The target was the bacterial ATP synthase gamma chain.

Target sequence: MANLKELRRRIKSVSSTARVTKAMQMIAAAKMRKAQQKVVDGRPYSEKIHSILSHLNFVNYNDEDFELSIHENLTGSKELCLMITPDRGLCGALVSNITRVAISNSENVEEDVVFITIGKKASSLIVRLGKNLKAQFGVSDMPEIQETLAVSKLVMDELKTGQYRSVSMIYSEFISTSIQKPVKKNLIPVEISEDEKEIPLDYIFEPDIEKLLNTLIPRYIEMEIYHGVLEATASEHSARMVSMQNATDNANELLDDLTLELNKARQQVITSELLDLVGGMIAQEG

Starting minibinder sequence: DLTELIRKLVKFFADWAKDSSGDDSSPTQKKALQLLEAVKQILRDFPDDDDDFEELLEALKKLFK

The two are predicted to dock like this:
Amino acid sequence: MANLKELRRRIKSVSSTARVTKAMQMIAAAKMRKAQQKVVDGRPYSEKIHSILSHLNFVNYNDEDFELSIHENLTGSKELCLMITPDRGLCGALVSNITRVAISNSENVEEDVVFITIGKKASSLIVRLGKNLKAQFGVSDMPEIQETLAVSKLVMDELKTGQYRSVSMIYSEFISTSIQKPVKKNLIPVEISEDEKEIPLDYIFEPDIEKLLNTLIPRYIEMEIYHGVLEATASEHSARMVSMQNATDNANELLDDLTLELNKARQQVITSELLDLVGGMIAQEG
Amino acid sequence: DLTELIRKLVKFFADWAKDSSGDDSSPTQKKALQLLEAVKQILRDFPDDDDDFEELLEALKKLFK
């Protein structure tokens, strides 16, 4: 009797849980697709900047004394590391995989690593490890470029102090719905593409190509940081979608198991009542 | 409202996990523990006045219809 009532309560609670996790799966799927669309929408701008930088770098190939002004301050020994994680869990192994890359990076360099974080999971980790946290930032669920401009400005201002030799970014790269890859990307020193397939006539009339390159580099860095944040956003929602699908599947399997147990318990009660009836009939024979 | 449901689910699964009749390795117990961890994480990461929590409530209303 108590077992039947408890089994019914378990079935009800597990069913409610399955509905909650299913709703979260559907929301994550929609947010994943929207983040992917933002990456696609930004691609024409990214390709244009890369093309301009590549053509300007090609024109400067014979200038052995050229140096990007942003690199003049790379005189220190520290690494500035931008670490991007979600604010929330329920995204499978995504946070732990990023954590492993961040810890490995901090242990493999002789110099101090100074962190800038985007997302609460990154901030909590760096504080808990006692590492050098310069600043922490947040972004919305569907970030806009304006939300990352302050991060980019801080990165460039920190470089002016002369304390650093490099800037890196650690985030989850979106590969597919089922695969997100933790990566460390080197932002500074800046590597400019050397693809020389086309030379637009427009740049032939630009008398100060070195100045134009140094004007465009901040925009390039802003773009790279924003794209890293968008990639991390798509990865977060993709991993959460899979995690919630797995939780829903687990709940449904548990419902099947509990339903079988309920049916067995009901049959045992019926059998016991029949045995009591038979026993009472035998006792009356006398 | 939704937070109350999630809190009740956490309490239910926690009570279930402690109500061991001596079979700690059963497949049913393991699945219940996995759901407990998922529900605890939902409650921890998605508080009442979060826009995502309100979005979850709207999605649940559609699923329960």
């Amino acid at each position: 009797m108590a077992n039947l009532k408890e089994l019914r309560r378990r079935i009800k609670s597990v069913s409610s849980t399955a509905r909650v996790t299913k709703a979260m799966q559907m929301i994550a799927a929609a947010k994943m697709r929207k983040a992917q669309q933002k990456v696609v929408d930004g691609r024409p701008y990214s390709e244009k900047i890369h093309s301009i930088l590549s053509h300007l770098n090609f024109v400067n190939y014979n200038d052995e004394d050229f140096e990007l002004s942003i690199h003049e301050n790379l005189t220190g020994s520290k690494e500035l590391c931008l670490m991007i994680t979600p604010d929330r869990g329920l995204c499978g192994a995504l946070v732990s995989n990023i954590t492993r890359v961040a810890i490995s990076n901090s242990e493999n360099v002789e110099e101090d690593v100074v962190f800038i974080t985007i997302g609460k999971k990154a901030s909590s980790l760096i504080v808990r490890l006692g590492k050098n946290l310069k600043a922490q930032f947040g972004v919305s669920d569907m970030p806009e470029i304006q939300e990352t401009l302050a991060v980019s400005k801080l990165v460039m201002d920190e470089l002016k102090t002369g304390q650093y030799r490099s800037v890196s970014m650690i985030y989850s790269e979106f590969i597919s719905t089922s695969i997100q890859k933790p990566v460390k990307k080197n932002l500074i020193p800046v590597e400019i593409s050397e693809d020389e397939k086309e030379i637009p006539l427009d740049y032939i009339f630009e008398p100060d190509i070195e100045k134009l390159l140094n004007t465009l580099i901040p925009r390039y860095i802003e773009m790279e940081i924003y794209h890293g944040v968008l990639e991390a956003t798509a990865s977060e929602h993709s991993a959460r979608m899979v995690s919630m699908q797995n939780a829903t599947d687990n709940a449904n399997e548990l419902l099947d198991d509990l339903t079988l147990e309920l049916n067995k318990a009901r049959q045992q009660v019926i059998t016991s009542e029949l045995l009591d009836l038979v026993g009472g009939m035998i006792a009356q024979e006398g | 409202d939704l937070t109350e449901l999630i809190r009740k689910l956490v309490k239910f699964f926690a009570d279930w996990a402690k109500d061991s009749s001596g079979d700690d390795s059963s497949p049913t117990q393991k699945k219940a523990l996995q759901l407990l961890e998922a529900v605890k994480q939902i409650l921890r990461d998605f508080p009442d006045d979060d826009d995502d929590f309100e979005e979850l409530l709207e999605a649940l209303k559609k699923l329960f219809k």

All structures and binding effects described here are computed predictions, not experimental measurements.

Trial 1 introduced F13Y into the binder's first helix, and predicted binding was stronger. Tyrosine retained the contacts phenylalanine had made with target V14 and T17 and added a hydrogen bond to T17, the likely source of the gain. This variant became the template.

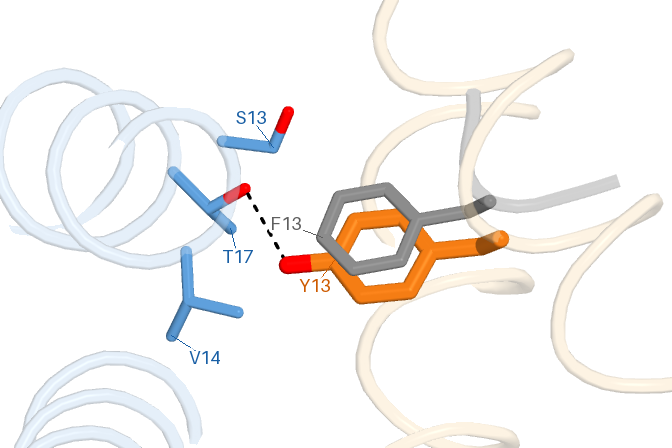
F13Y beside target S13, V14 and T17, with the old side chain in gray, the new one in orange and target residues in blue. The close-ups each come from a single predicted structure, whose polar contacts are dashed; some don't hold up in repeat predictions, and the text doesn't count them.

Trial 2 made the same substitution next door, F12Y, which weakened predicted binding. F12 had rested against target R9, R10 and S13, but with tyrosine the binder could not be placed reliably. The site may have no room or partner for a hydroxyl.

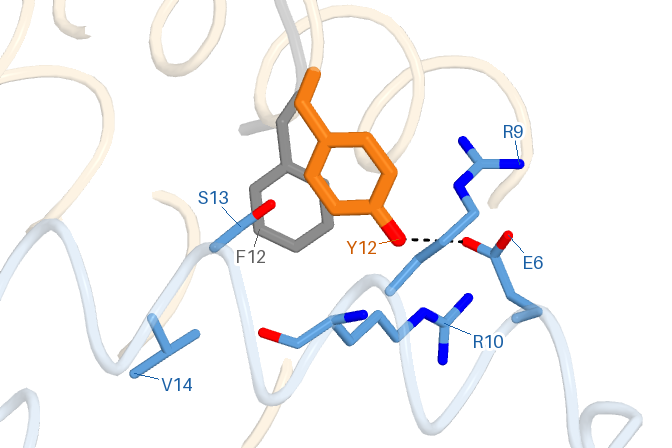
F12Y near target R9, R10 and S13.

Trial 3 combined D52L, A59V and F64E in the third helix, giving stronger predicted binding. Leucine gave up salt bridges to target K31 and R88 and only grazed I27, but it removed a negative charge close to target D141. Valine added target M26 to alanine's contacts with A23 and I27, and glutamate replaced an aromatic contact with target R19 by a salt bridge. Their contributions could not be separated, and all three entered the template.

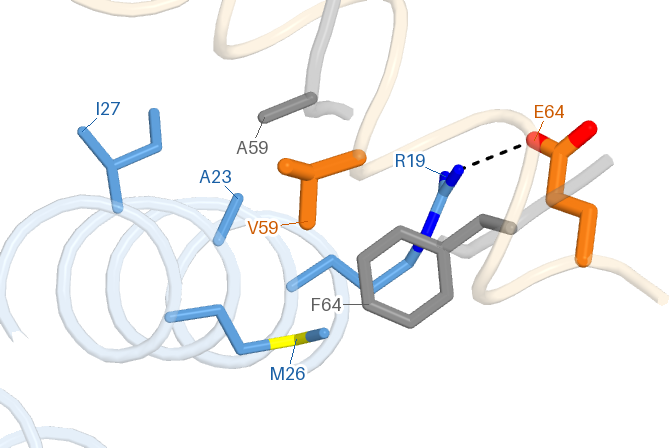
A59V and F64E with target R19, A23, M26 and I27.

In trial 4, L9N, K31H, E55W and L60W left predicted binding far weaker, with the binder's position uncertain. In the template, L9 touched target S13 and L60 touched R19 and A23, while binder K31 and E55 formed salt bridges with target D257 and K31, respectively. Lost charge pairing or crowding by the tryptophans could have been responsible.

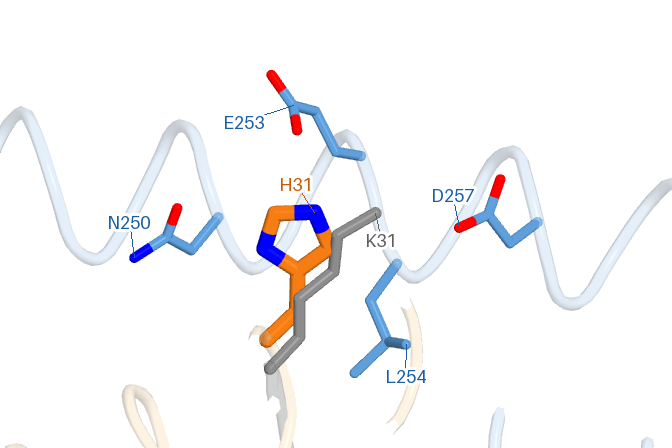
K31H near target N250, E253, L254 and D257.

Trial 5 tested F12L, L52A and L56V, and predicted binding was much weaker. Position 12 exchanged target R10 and S13 for R9 alone, and A52 only brushed R88. V56 kept target I27 but lost A23 and M24. All three side chains were smaller, which probably left the interface underfilled.

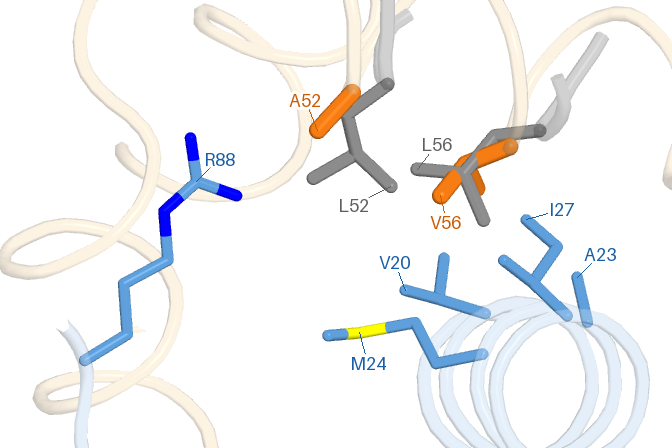
L56V and L52A with target A23, M24, I27 and R88.

With K31L, Q34A and Q41E in trial 6, predicted binding again became far weaker, and no dependable arrangement emerged. These second-helix edits removed the groups that formed a salt bridge with target D257 and a hydrogen bond with N250. They also put a charge where glutamine had touched the nonpolar target L90. Any of these changes could have been costly.

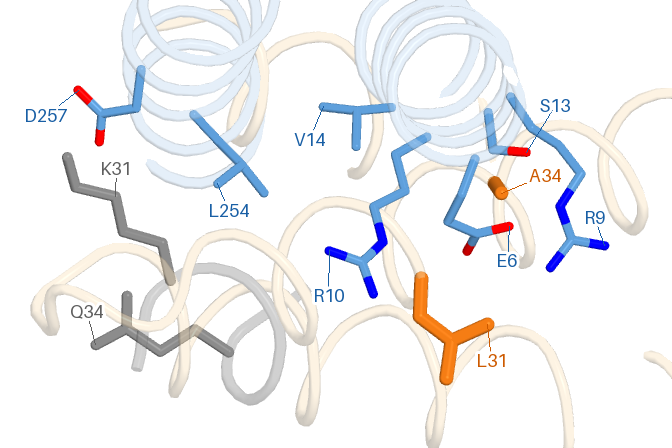
K31L and Q34A, with the variant overlaid on the template's pose and target residues including R10, L254 and D257.

Trial 7 brought together Y13K, L35F and E55Q, which greatly weakened predicted binding and left the complex poorly defined. Lysine removed the ring that touched target V14 and hydrogen-bonded to T17, phenylalanine added bulk where leucine met target A251, and glutamine neutralized the partner of target K31. The individual effects were unresolved.

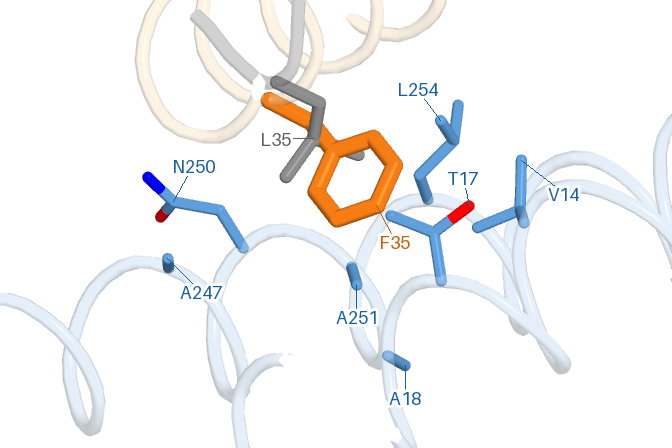
L35F near target T17, A247, A251 and L254.

For E55I and L56W in trial 8, predicted binding was weaker. Isoleucine lost the salt bridge to target K31 and made only glancing contact with V20 and A23. Tryptophan held none of leucine's contacts with target A23, M24 and I27, and binder V59 and L60 also lost contacts. This suggested that the larger ring displaced the third helix.

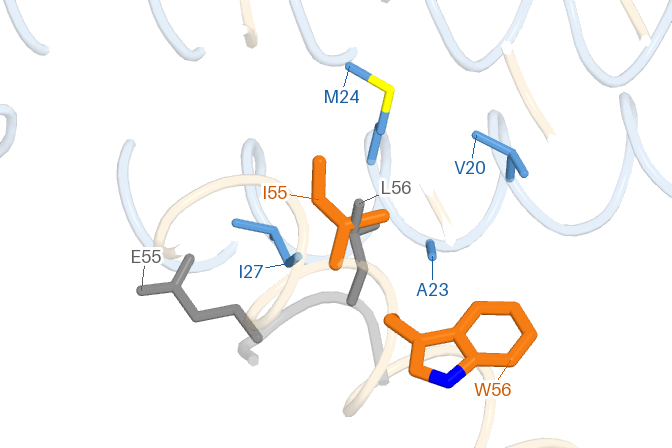
E55I and L56W near target V20, A23, M24 and I27, with the template overlaid on the variant's pose.

Trial 9 made T28Q and A38V in the second helix, and predicted binding grew stronger. Threonine had touched only target L254, whereas the longer glutamine also reached D257 and hydrogen-bonded to E261. Alanine had scarcely met target L90, while valine settled against A247. Both added contacts plausibly helped, and the pair joined the template.

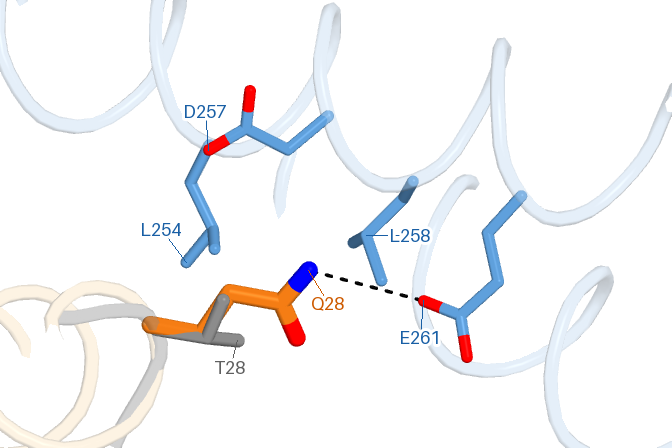
T28Q with target L254, D257, L258 and E261.

W16V and L63F, in trial 10, gave weaker predicted binding. Tryptophan had spanned target R10, L254 and L258, but valine made no lasting contact. F63 touched target K22 and M26 just as leucine had, so the lost tryptophan was the likelier cause.

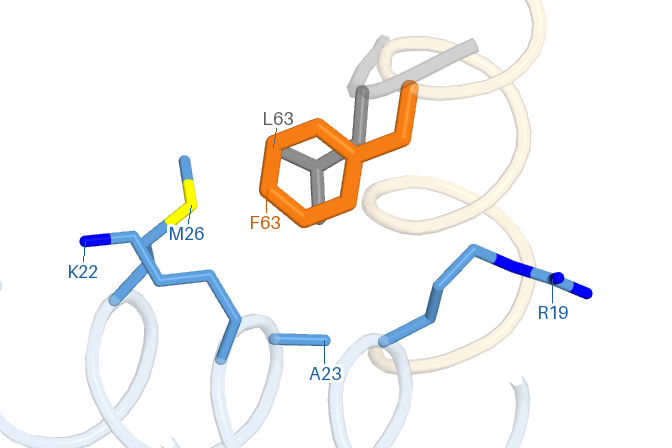
L63F beside target R19, K22, A23 and M26.

Trial 11 introduced K31I, A32D, L52Y and L56Y; predicted binding was far weaker, and the binder had no well-defined placement. Isoleucine could not maintain lysine's salt bridges to target E253 and D257, and aspartate brought a charge near target L254. The tyrosines may also have been too bulky for the patch around target A23, M24 and I27 that the two leucines had covered.

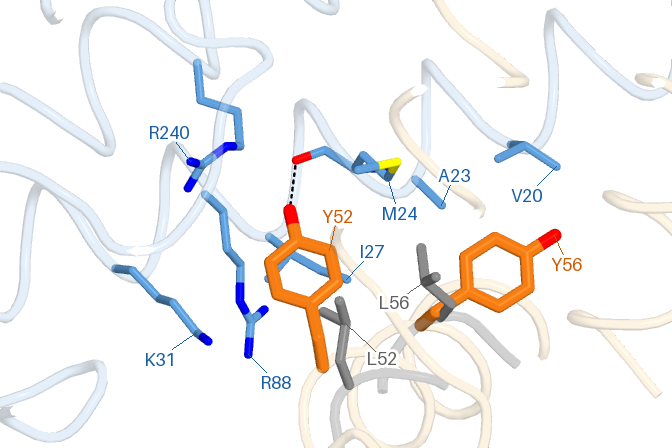
L56Y and L52Y near target A23, M24, I27, K31 and R88.

After S25G, V39L and R44F in trial 12, predicted binding was essentially unchanged. Positions 25 and 44 did not engage the target consistently before or after. L39 made firmer contact with target T17 than valine had, and binder W16, L35 and V38 gained contacts, without a net benefit. The edits were not carried forward.

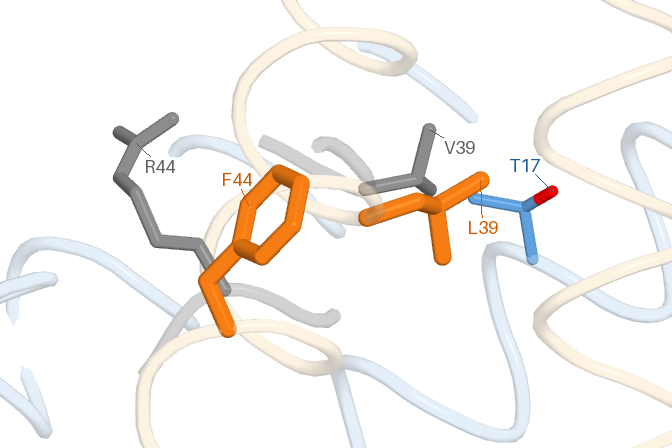
V39L and R44F, shown with target T17.

Trial 13 applied W16D, Q41R and D49W, and much weaker predicted binding followed, with no trustworthy placement. Aspartate replaced the large ring against target R10, L254 and L258, arginine put a charge beside target L90, and tryptophan removed a loop salt bridge to target R88. As in trial 10, the loss of W16 probably contributed.

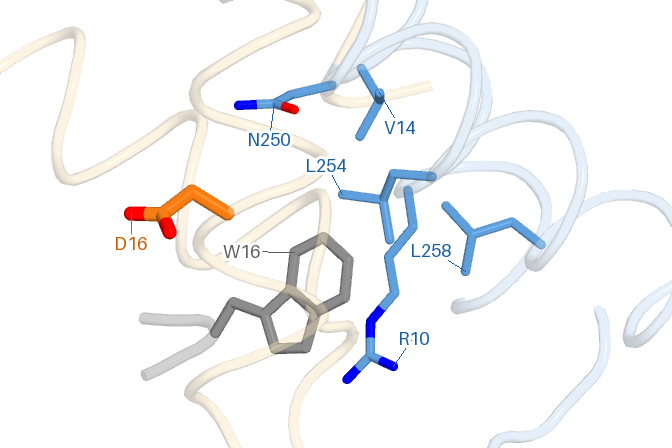
W16D near target R10, L254 and L258, with the variant overlaid on the template's pose.

In trial 14, F12R, L35G, I42M and L60F made predicted binding far weaker. Arginine lost target R10 and S13 and placed its positive charge near R9. Glycine, which also tends to destabilize helices, gave up leucine's contacts with target A247 and A251. M42 added target V20 to M24 and L90, and F60 kept R19 and A23, although binder E64 lost its salt bridge. The direct contacts pointed mainly to positions 12 and 35.

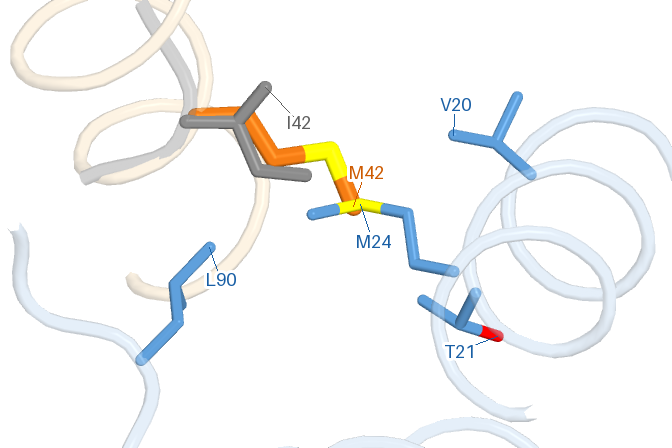
I42M among target V20, T21, M24 and L90.

Trial 15 combined F46L, E54K, E55Q and L63M, and predicted binding was stronger. L46 kept target M24 but lost R88, L90 and R240, while binder L52 gained contact with R88. Position 54 stayed clear of the target, and Q55 replaced the salt bridge to target K31 with a hydrogen bond. M63 kept target K22 and traded M26 for R19 and A23. These mixed changes did not clearly explain the gain, but they showed that E55Q, also present in trial 7, could be tolerated. All four edits were kept.

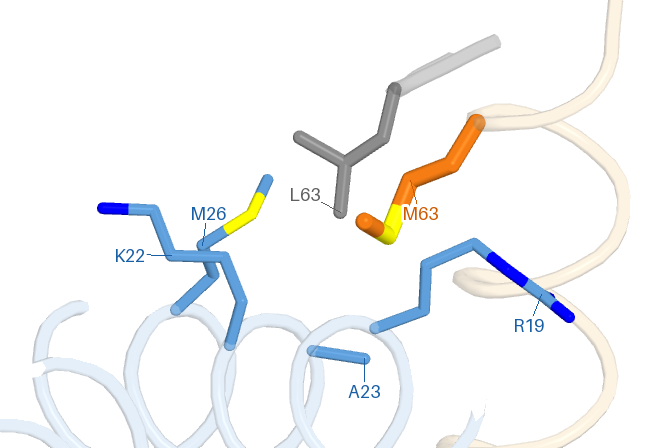
L63M with target R19, K22, A23 and M26.

The best design overall was that of trial 15, carrying F13Y, T28Q, A38V, F46L, D52L, E54K, E55Q, A59V, L63M and F64E. Its predicted binding was far stronger than that of the starting design, and its interface was modelled with confidence.

Final sequence: DLTELIRKLVKFYADWAKDSSGDDSSPQQKKALQLLEVVKQILRDLPDDDDLFKQLLEVLKKMEK

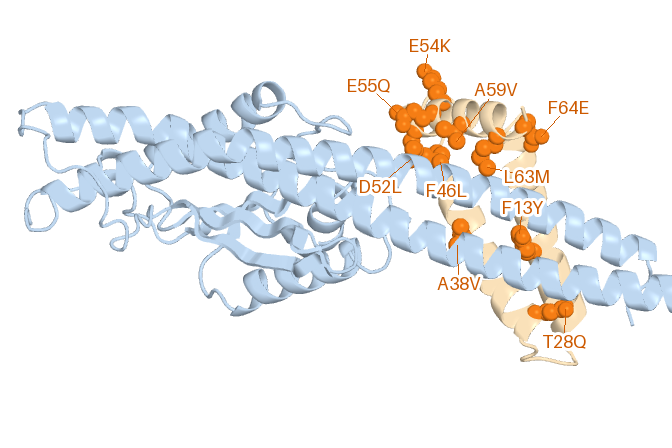
The final complex, with the target in pale blue, the binder in pale orange and side chains that differ from the start as orange spheres.

For this target, the predictions favored three aromatic residues on the binder's first helix: phenylalanine at 12 against target R9, R10 and S13, tyrosine at 13 hydrogen-bonding to T17, and tryptophan at 16 covering R10, L254 and L258. On the second helix, they favored Q28, K31 and Q34 facing the target's polar and acidic N250, E253, D257 and E261, with aliphatic L35 and V38 against A247 and A251. Binder I42 covered target M24 and L90, and D50 paired with R88. On the third helix, they favored medium-sized nonpolar side chains at 52, 56, 59, 60 and 63 along target R19 to I27, with a polar residue at 55 for target K31.

The predictions argued against replacing binder F12, W16 or K31, making L56 smaller or aromatic, putting glycine or phenylalanine at 35, or placing a charge at 41 beside target L90. Only F13Y and F12Y were tested alone, so the other preferences were inferred from combined edits.